# Designing a nanobody against a DUF6950 family protein

The target is a DUF6950 family protein from Alphaproteobacteria.

Target sequence: MHLDDYLDAASRRPWIYGGGHDGWQGHDCTLFLANWAHSFGRGDPGVYRGSYATKEEAVAIIERARGLVPLIMTALVNVGWRGRDGDPQDGDIGVVVCDGIDVGAIRRGRRWIIADEHQLAHLPGNLFIRTVWHP

Starting nanobody, numbered sequentially along the chain: QVQLQESGGGLVQPGGSLRLSCAASGSISDIFSEGWYRQVPGKERELVATIIGEDLALFADSARGRFTISRGNAKNTVYLQMNNLKPEDTAVYYCWSIYYDRANEPTWGQGTQVTVSS

Predicted complex (target, then binder):
Amino acid sequence: MHLDDYLDAASRRPWIYGGGHDGWQGHDCTLFLANWAHSFGRGDPGVYRGSYATKEEAVAIIERARGLVPLIMTALVNVGWRGRDGDPQDGDIGVVVCDGIDVGAIRRGRRWIIADEHQLAHLPGNLFIRTVWHP
Amino acid sequence: QVQLQESGGGLVQPGGSLRLSCAASGSISDIFSEGWYRQVPGKERELVATIIGEDLALFADSARGRFTISRGNAKNTVYLQMNNLKPEDTAVYYCWSIYYDRANEPTWGQGTQVTVSS
């Protein structure tokens, strides 16, 4: 799937922590990333898809993983993604720092795209990068 | 540099149990995740179990309920307890770790054979 087609579809996806009953009825901030990576046909990195339904449950998963970086990195490595040593490219997944908070995002041009409860948000491309992964 | 060494594999009857061990040595930094993959000849490696971060455990569907994963007290060892073993569990089992300072590439052990046969 082309990145722009994915982002267009994702912009209309309902916000549902854990993705709903079957895990595919909506997305949240991490399933937005997992759905993109899943589109490469190497398996679903959304390993907790459908297993949680509230913000509190989602936060607990991240806390047990000791942060977004370990959670996202392990999930992506398991579906064949690799860390990138150079500048981010279109379609890369990263963890960046926005207002002192780690957020998972997809690279598009010179912007970082995140999903929040109401929309896809476009963050500056020059945010501090903790890690970046490519297919 | 880190080296991983598996032990505890062998031949076991269906319904039996094995405990695999993985010991890490060398320059060890903070671990993001560690666990076990397995490979049947002619197929790709597949996840069996992993621990992410503090204590977040993940299991393949085929392992859930029969296998458990744990860390040793020294934090340089990870164990896979395999119960109610089936012939389909026959594979080479690989220990696997990701470290914070080497997040781009996993470290793999050399593998230990598990054979479940009558």

All structures and outcomes described here are computed predictions, and none has been measured in an experiment.

## CDR1 and CDR2

What does the replacement F32I do in the binder's CDR1? The original phenylalanine rests against target V69, P70 and M73. The variant ranks far better than the starting design and becomes the baseline, the design on which later variants are built and judged. Isoleucine keeps target P70 and M73 but leaves V69, while binder E54 gains a salt bridge to target R66. A compact, branched side chain may fit this nonpolar patch better than a ring, letting the other loops settle differently.

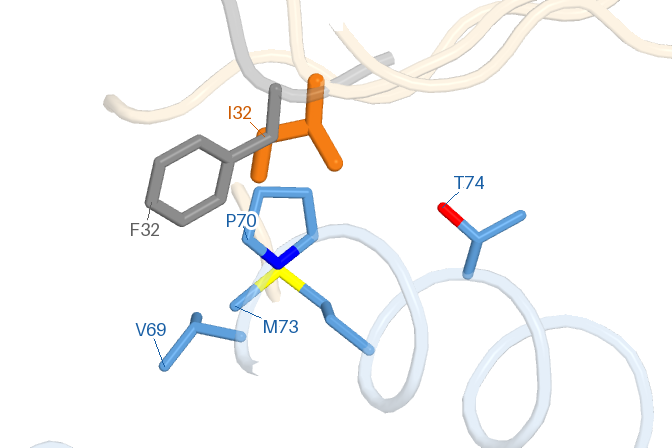
F32I beside target V69, P70, M73 and T74, with the old side chain in gray, the new one in orange and target residues in blue. The close-ups each come from a single predicted structure, whose polar contacts are dashed; the description keeps to bonds found in a majority of the models.

How do L56Q and L58F fare together in CDR2? Binder L56 lies against target I61, R64 and A65, and binder L58 against target V47 and Y48. The pair is predicted to be very damaging, so the baseline stays. Glutamine adds hydrogen bonds to target Y48 and R64, while phenylalanine keeps only V47. The new bonds may not repay the cost of burying a polar group, or the ring may fit poorly; this variant cannot separate the two.

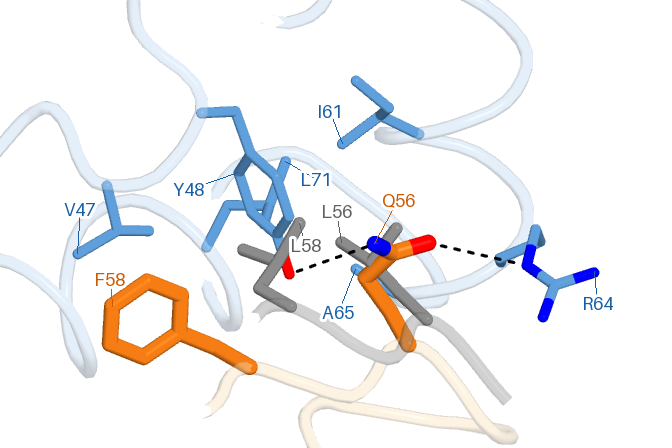
L56Q and L58F with target V47, Y48, I61, R64 and A65.

What if E54D and L58S shorten two CDR2 side chains? Binder E54 has a salt bridge to target R66 and a backbone hydrogen bond to R64, while the leucine meets target V47 and Y48. This variant ranks better, and both replacements join the baseline. Aspartate keeps the salt bridge, and serine still reaches target V47 and Y48. The backbone bond is absent here, though it reappears in later models. Smaller residues may ease the loop's fit, but neither replacement can take the credit alone.

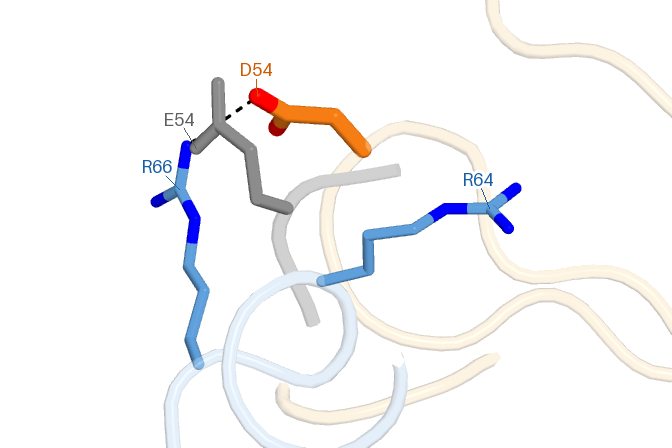
E54D beside target R64 and R66.

What happens when G53L is combined with D55N? Binder G53 only grazes target R64 and A65, whereas binder D55 holds target R64 through a salt bridge and a backbone hydrogen bond. The variant ranks far worse and is dropped. Leucine now meets target R66, and the neutral asparagine keeps the hydrogen bond but loses the salt bridge. The missing charge could be responsible, as could a side chain where the loop may need glycine's flexibility.

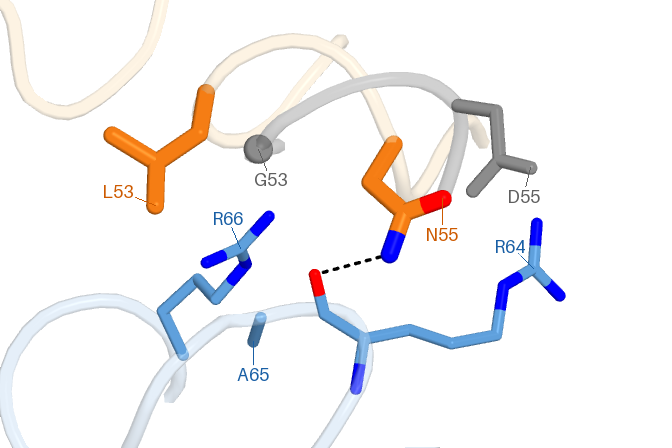
G53L and D55N near target R64, A65 and R66.

## CDR3 and the end of CDR2

How does CDR3 respond to P106L? The binder's proline sits against target V77. The replacement is predicted to be advantageous and is carried forward, so the baseline now holds F32I, E54D, L58S and P106L. Leucine touches the same valine and nothing changes elsewhere, so the contacts do not explain the gain. It may cover the valine more fully, or free a backbone that proline constrains.

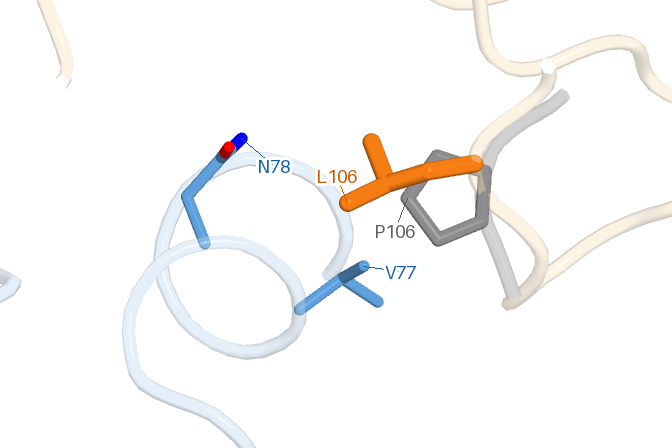
P106L alongside target V77 and N78.

Does S58N make a difference? The binder's serine lies against target V47 and Y48. The replacement is predicted to be harmless but brings no gain, and the baseline keeps serine. Asparagine meets the same target residues, which suggests that either small polar side chain suits this position.

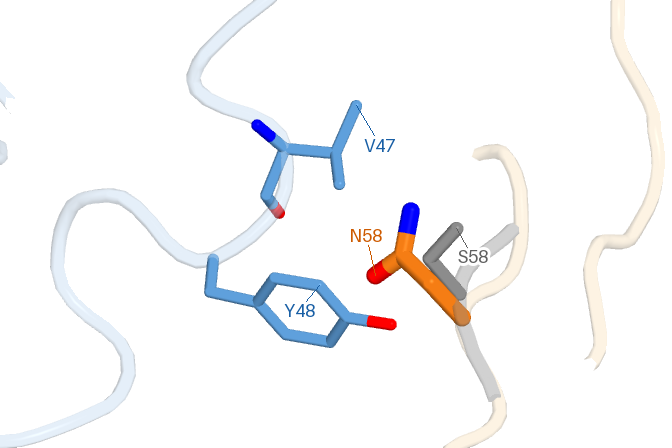
S58N next to target V47 and Y48.

What comes of placing a large aromatic ring in CDR3 with N104W? Binder N104 touches target M73 and G83 and forms a hydrogen bond with W133. The prediction is that this is very harmful, and asparagine stays. Tryptophan retains only target M73, and binder Y37 loses part of its hold on target N78. The ring probably cannot reproduce the small amide's polar fit, and its bulk may displace nearby parts of the interface.

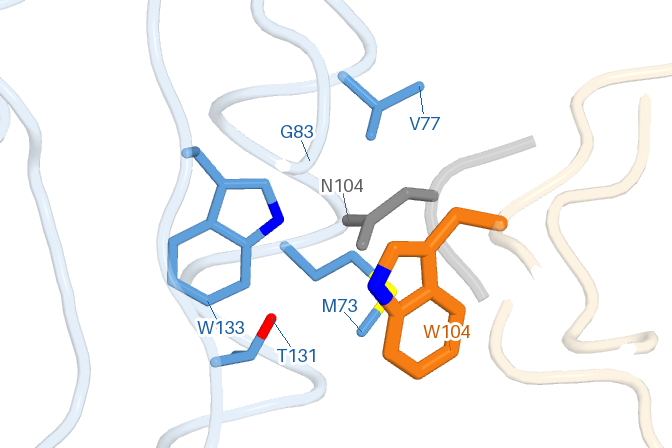
N104W among target M73, V77, G83, T131 and W133.

What do L56W and A57Y do together? Binder L56 nestles among target Y48, I61, R64 and A65, while the alanine only brushes Y48. Compared with the baseline, the variant ranks far worse, and neither replacement is kept. Tryptophan extends its reach to target V47 and L71, but tyrosine finds no lasting partner, and binder D54 loses its backbone bond to target R64. The added bulk may distort CDR2, although either ring could be the cause. Touching more of the target does not guarantee a better design.

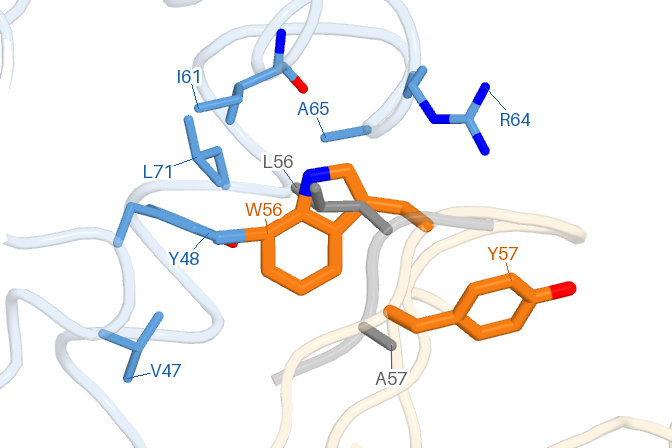
L56W and A57Y with target V47, Y48, I61, R64, A65 and L71.

What is the effect of adding a negative charge to CDR3 with Y100E? The binder's tyrosine has only a glancing contact with target P70. The variant ranks about the same, leaving the baseline unchanged. Glutamate makes no consistent contact with the target, so this position probably lies too far out for its charge to matter.

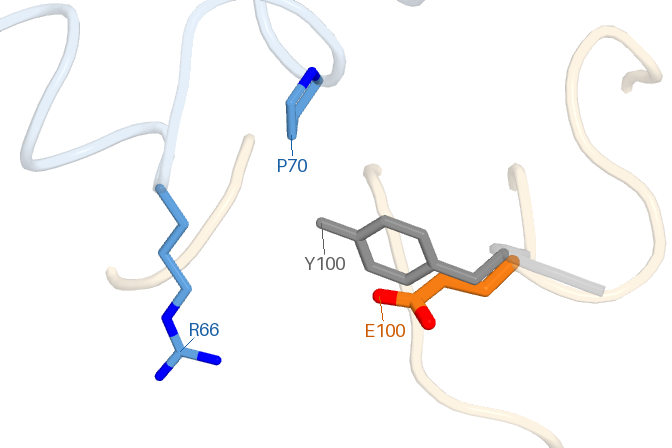
Y100E with target R66 and P70.

## In and around CDR2

How does G53R fare on its own? Binder G53 lightly touches target R64, A65 and R66. The replacement is predicted to be very damaging, and glycine remains. The new arginine lies against target R66, while neighboring binder D54 loses both its salt bridge to that residue and its backbone bond to target R64. A long, positive side chain plausibly crowds the loop and is repelled by the target's arginines.

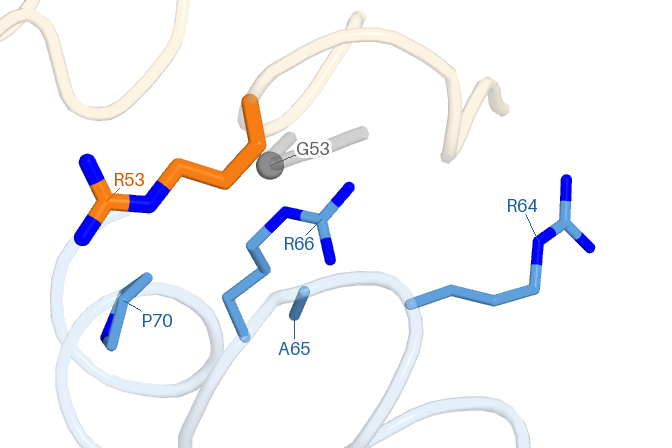
G53R near target R64, A65, R66 and P70.

What if L56Y in CDR2 is paired with L106K in CDR3? Binder L56 contacts target Y48, I61, R64 and A65, and binder L106 contacts target V77. Together they are predicted to be tolerated, with no advantage, and are not carried forward. Tyrosine trades target Y48 for L71, while lysine keeps V77 and adds a hydrogen bond to N78. Lysine's long carbon chain may stand in for leucine, though a gain at one position could also be masking a loss at the other.

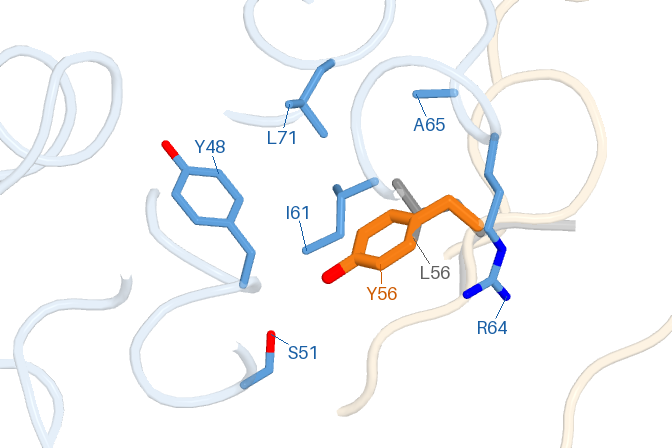
L56Y among target Y48, I61, R64, A65 and L71.

Does T50L, at the start of CDR2, change anything? The binder's threonine sits just within reach of target T74. The variant ranks level with the baseline, which keeps threonine. Leucine only skims target V47, Y48 and T74. Binder L56 and S58 gain hydrogen bonds to target Y48 and V47, respectively, while binder L47 loses contact with target N78. There seems to be room for a larger residue, but little reward for supplying one.

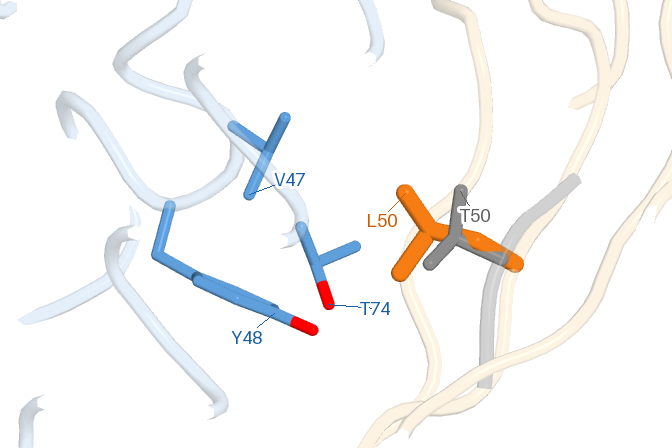
T50L with target V47, Y48 and T74.

What follows from combining G53T with D55Y? The binder's glycine grazes target R64, A65 and R66, and its aspartate has a salt bridge and a backbone hydrogen bond to R64. This combination is predicted to be very harmful and is set aside. Threonine bonds to the backbone of target R64 and touches R66, but tyrosine merely leans on R64, with both of the aspartate's interactions gone. The lost charge may matter, yet every variant that replaces binder G53 ranks far worse, so the role of D55 is not isolated.

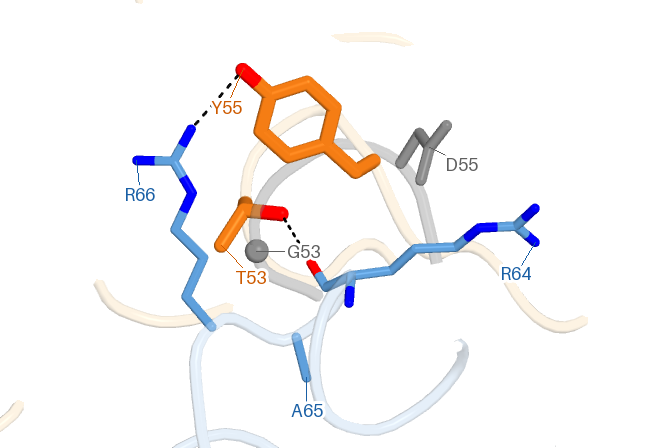
G53T and D55Y beside target R64, A65 and R66.

## CDR1 and CDR3 along the target helix

What does an extra methyl group do in S33T? Binder S33 sits against target T74 and forms a hydrogen bond with it. The variant ranks worse, so serine stays. Threonine preserves both interactions, but binder Y37 loses packing against target N78, and binder D54 loses its backbone bond to target R64. The methyl group may nudge the binder out of position, although the local contacts alone do not explain the decline.

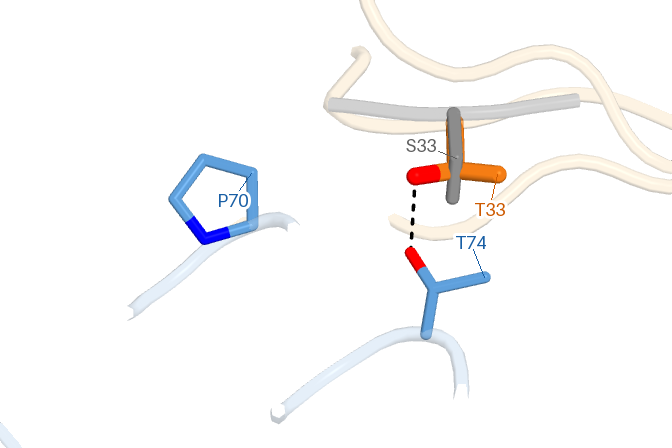
S33T next to target P70 and T74.

How does N104D, which keeps the shape but adds a charge, compare? The binder's asparagine meets target M73 and G83 and is hydrogen-bonded to W133. The replacement is predicted to be damaging and is not adopted. Aspartate loses the hydrogen bond and makes only faint contact with target V77, R82 and G83. A charged group is costlier to remove from water, which may keep it from settling in. Taken with N104W, this suggests that the site prefers a small, neutral, polar residue.

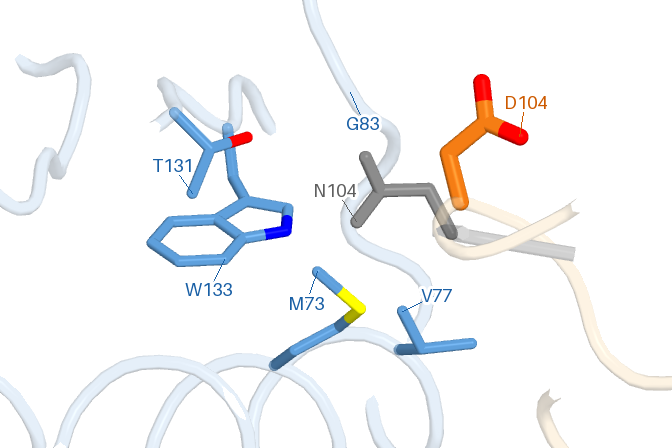
N104D among target M73, V77, G83, T131 and W133.

What about exchanging one ring for another with Y100H? Binder Y100 scarcely reaches target P70. The exchange is predicted to be harmless, without improving on the baseline, and tyrosine is retained. Like glutamate, histidine has no stable target partner here, supporting the idea that this position contributes little to the interface.

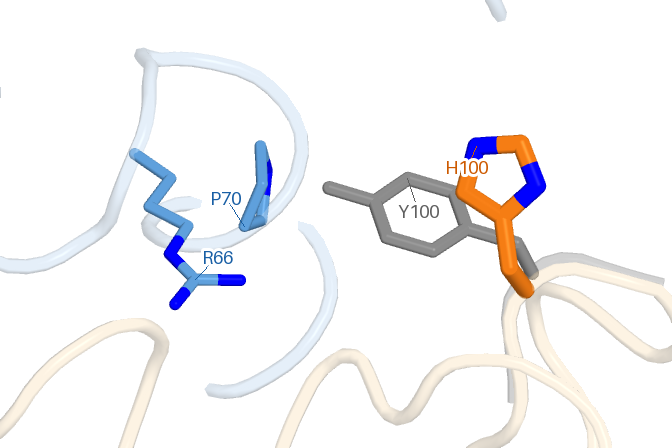
Y100H with target R66 and P70.

What happens when S33G removes a side chain from CDR1? The binder's serine supplies a hydrogen bond and close contact to target T74. This variant ranks worse, and the baseline stands. Glycine loses the bond and hardly meets the threonine, while binder A103 loses contact with target M73. Since threonine also ranks worse at binder position 33, the site appears to favor both serine's hydroxyl and its small size.

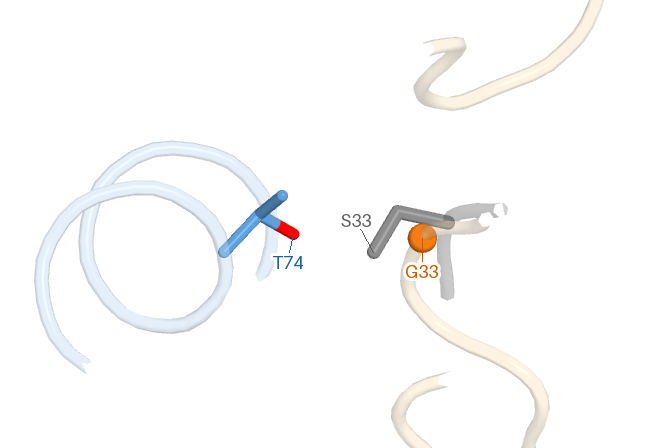
S33G beside target T74.

How does trimming a carbon with I32V affect the design? Binder I32 rests on target P70 and M73. The replacement is predicted to be tolerated, with no clear change, so isoleucine stays. Valine keeps both contacts, consistent with a patch that suits compact, branched residues. Binder Y37 and D54 lose the same contacts as in S33T, a reason to be cautious about blaming those losses for that variant's result.

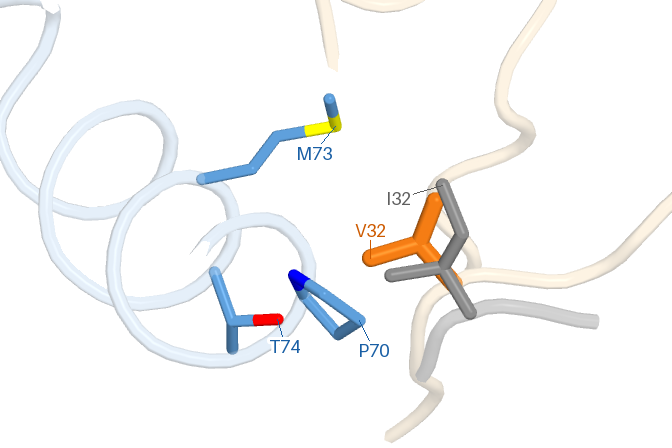
I32V alongside target P70, M73 and T74.

## The whole interface

The best design carries F32I, E54D, L58S and P106L. It ranks far better than the starting nanobody, and its interface is predicted with confidence.

Final sequence: QVQLQESGGGLVQPGGSLRLSCAASGSISDIISEGWYRQVPGKERELVATIIGDDLASFADSARGRFTISRGNAKNTVYLQMNNLKPEDTAVYYCWSIYYDRANELTWGQGTQVTVSS

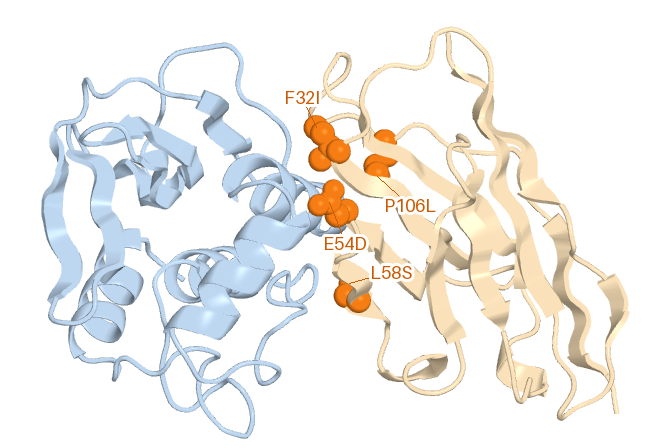
The whole final complex, with the target in pale blue, the binder in pale orange and the side chains that differ from the start as orange spheres.

Along the target helix from P70 to N78, the predictions favor aliphatic side chains combined with well-placed hydrogen bonds. In the binder, that means isoleucine or valine at 32, serine at 33 facing target T74, and leucine over proline at 106 facing target V77. Asparagine is preferred at binder position 104, where it bonds to target W133. Binder Y37, L47, I52, W96, I98 and A103 also contact this helix, but no variant tests them.

Around target R64 and R66, the predictions favor a CDR2 with glycine at 53 followed by acidic residues at 54 and 55, each paired with an arginine. Binder L56 fills the space by target Y48, I61 and A65, where tyrosine is tolerated in combination with L106K. A small polar residue, serine or asparagine, suits binder position 58. Binder positions 50 and 100 accept the replacements tried without benefit.

The predictions argue against replacing binder G53, enlarging or removing the side chain at 33, restoring phenylalanine at 32, and putting a large ring or a negative charge at 104. They also disfavor losing the charge at 55, glutamine or tryptophan at 56, and aromatic residues at 57 or 58, although those warnings rest on paired replacements.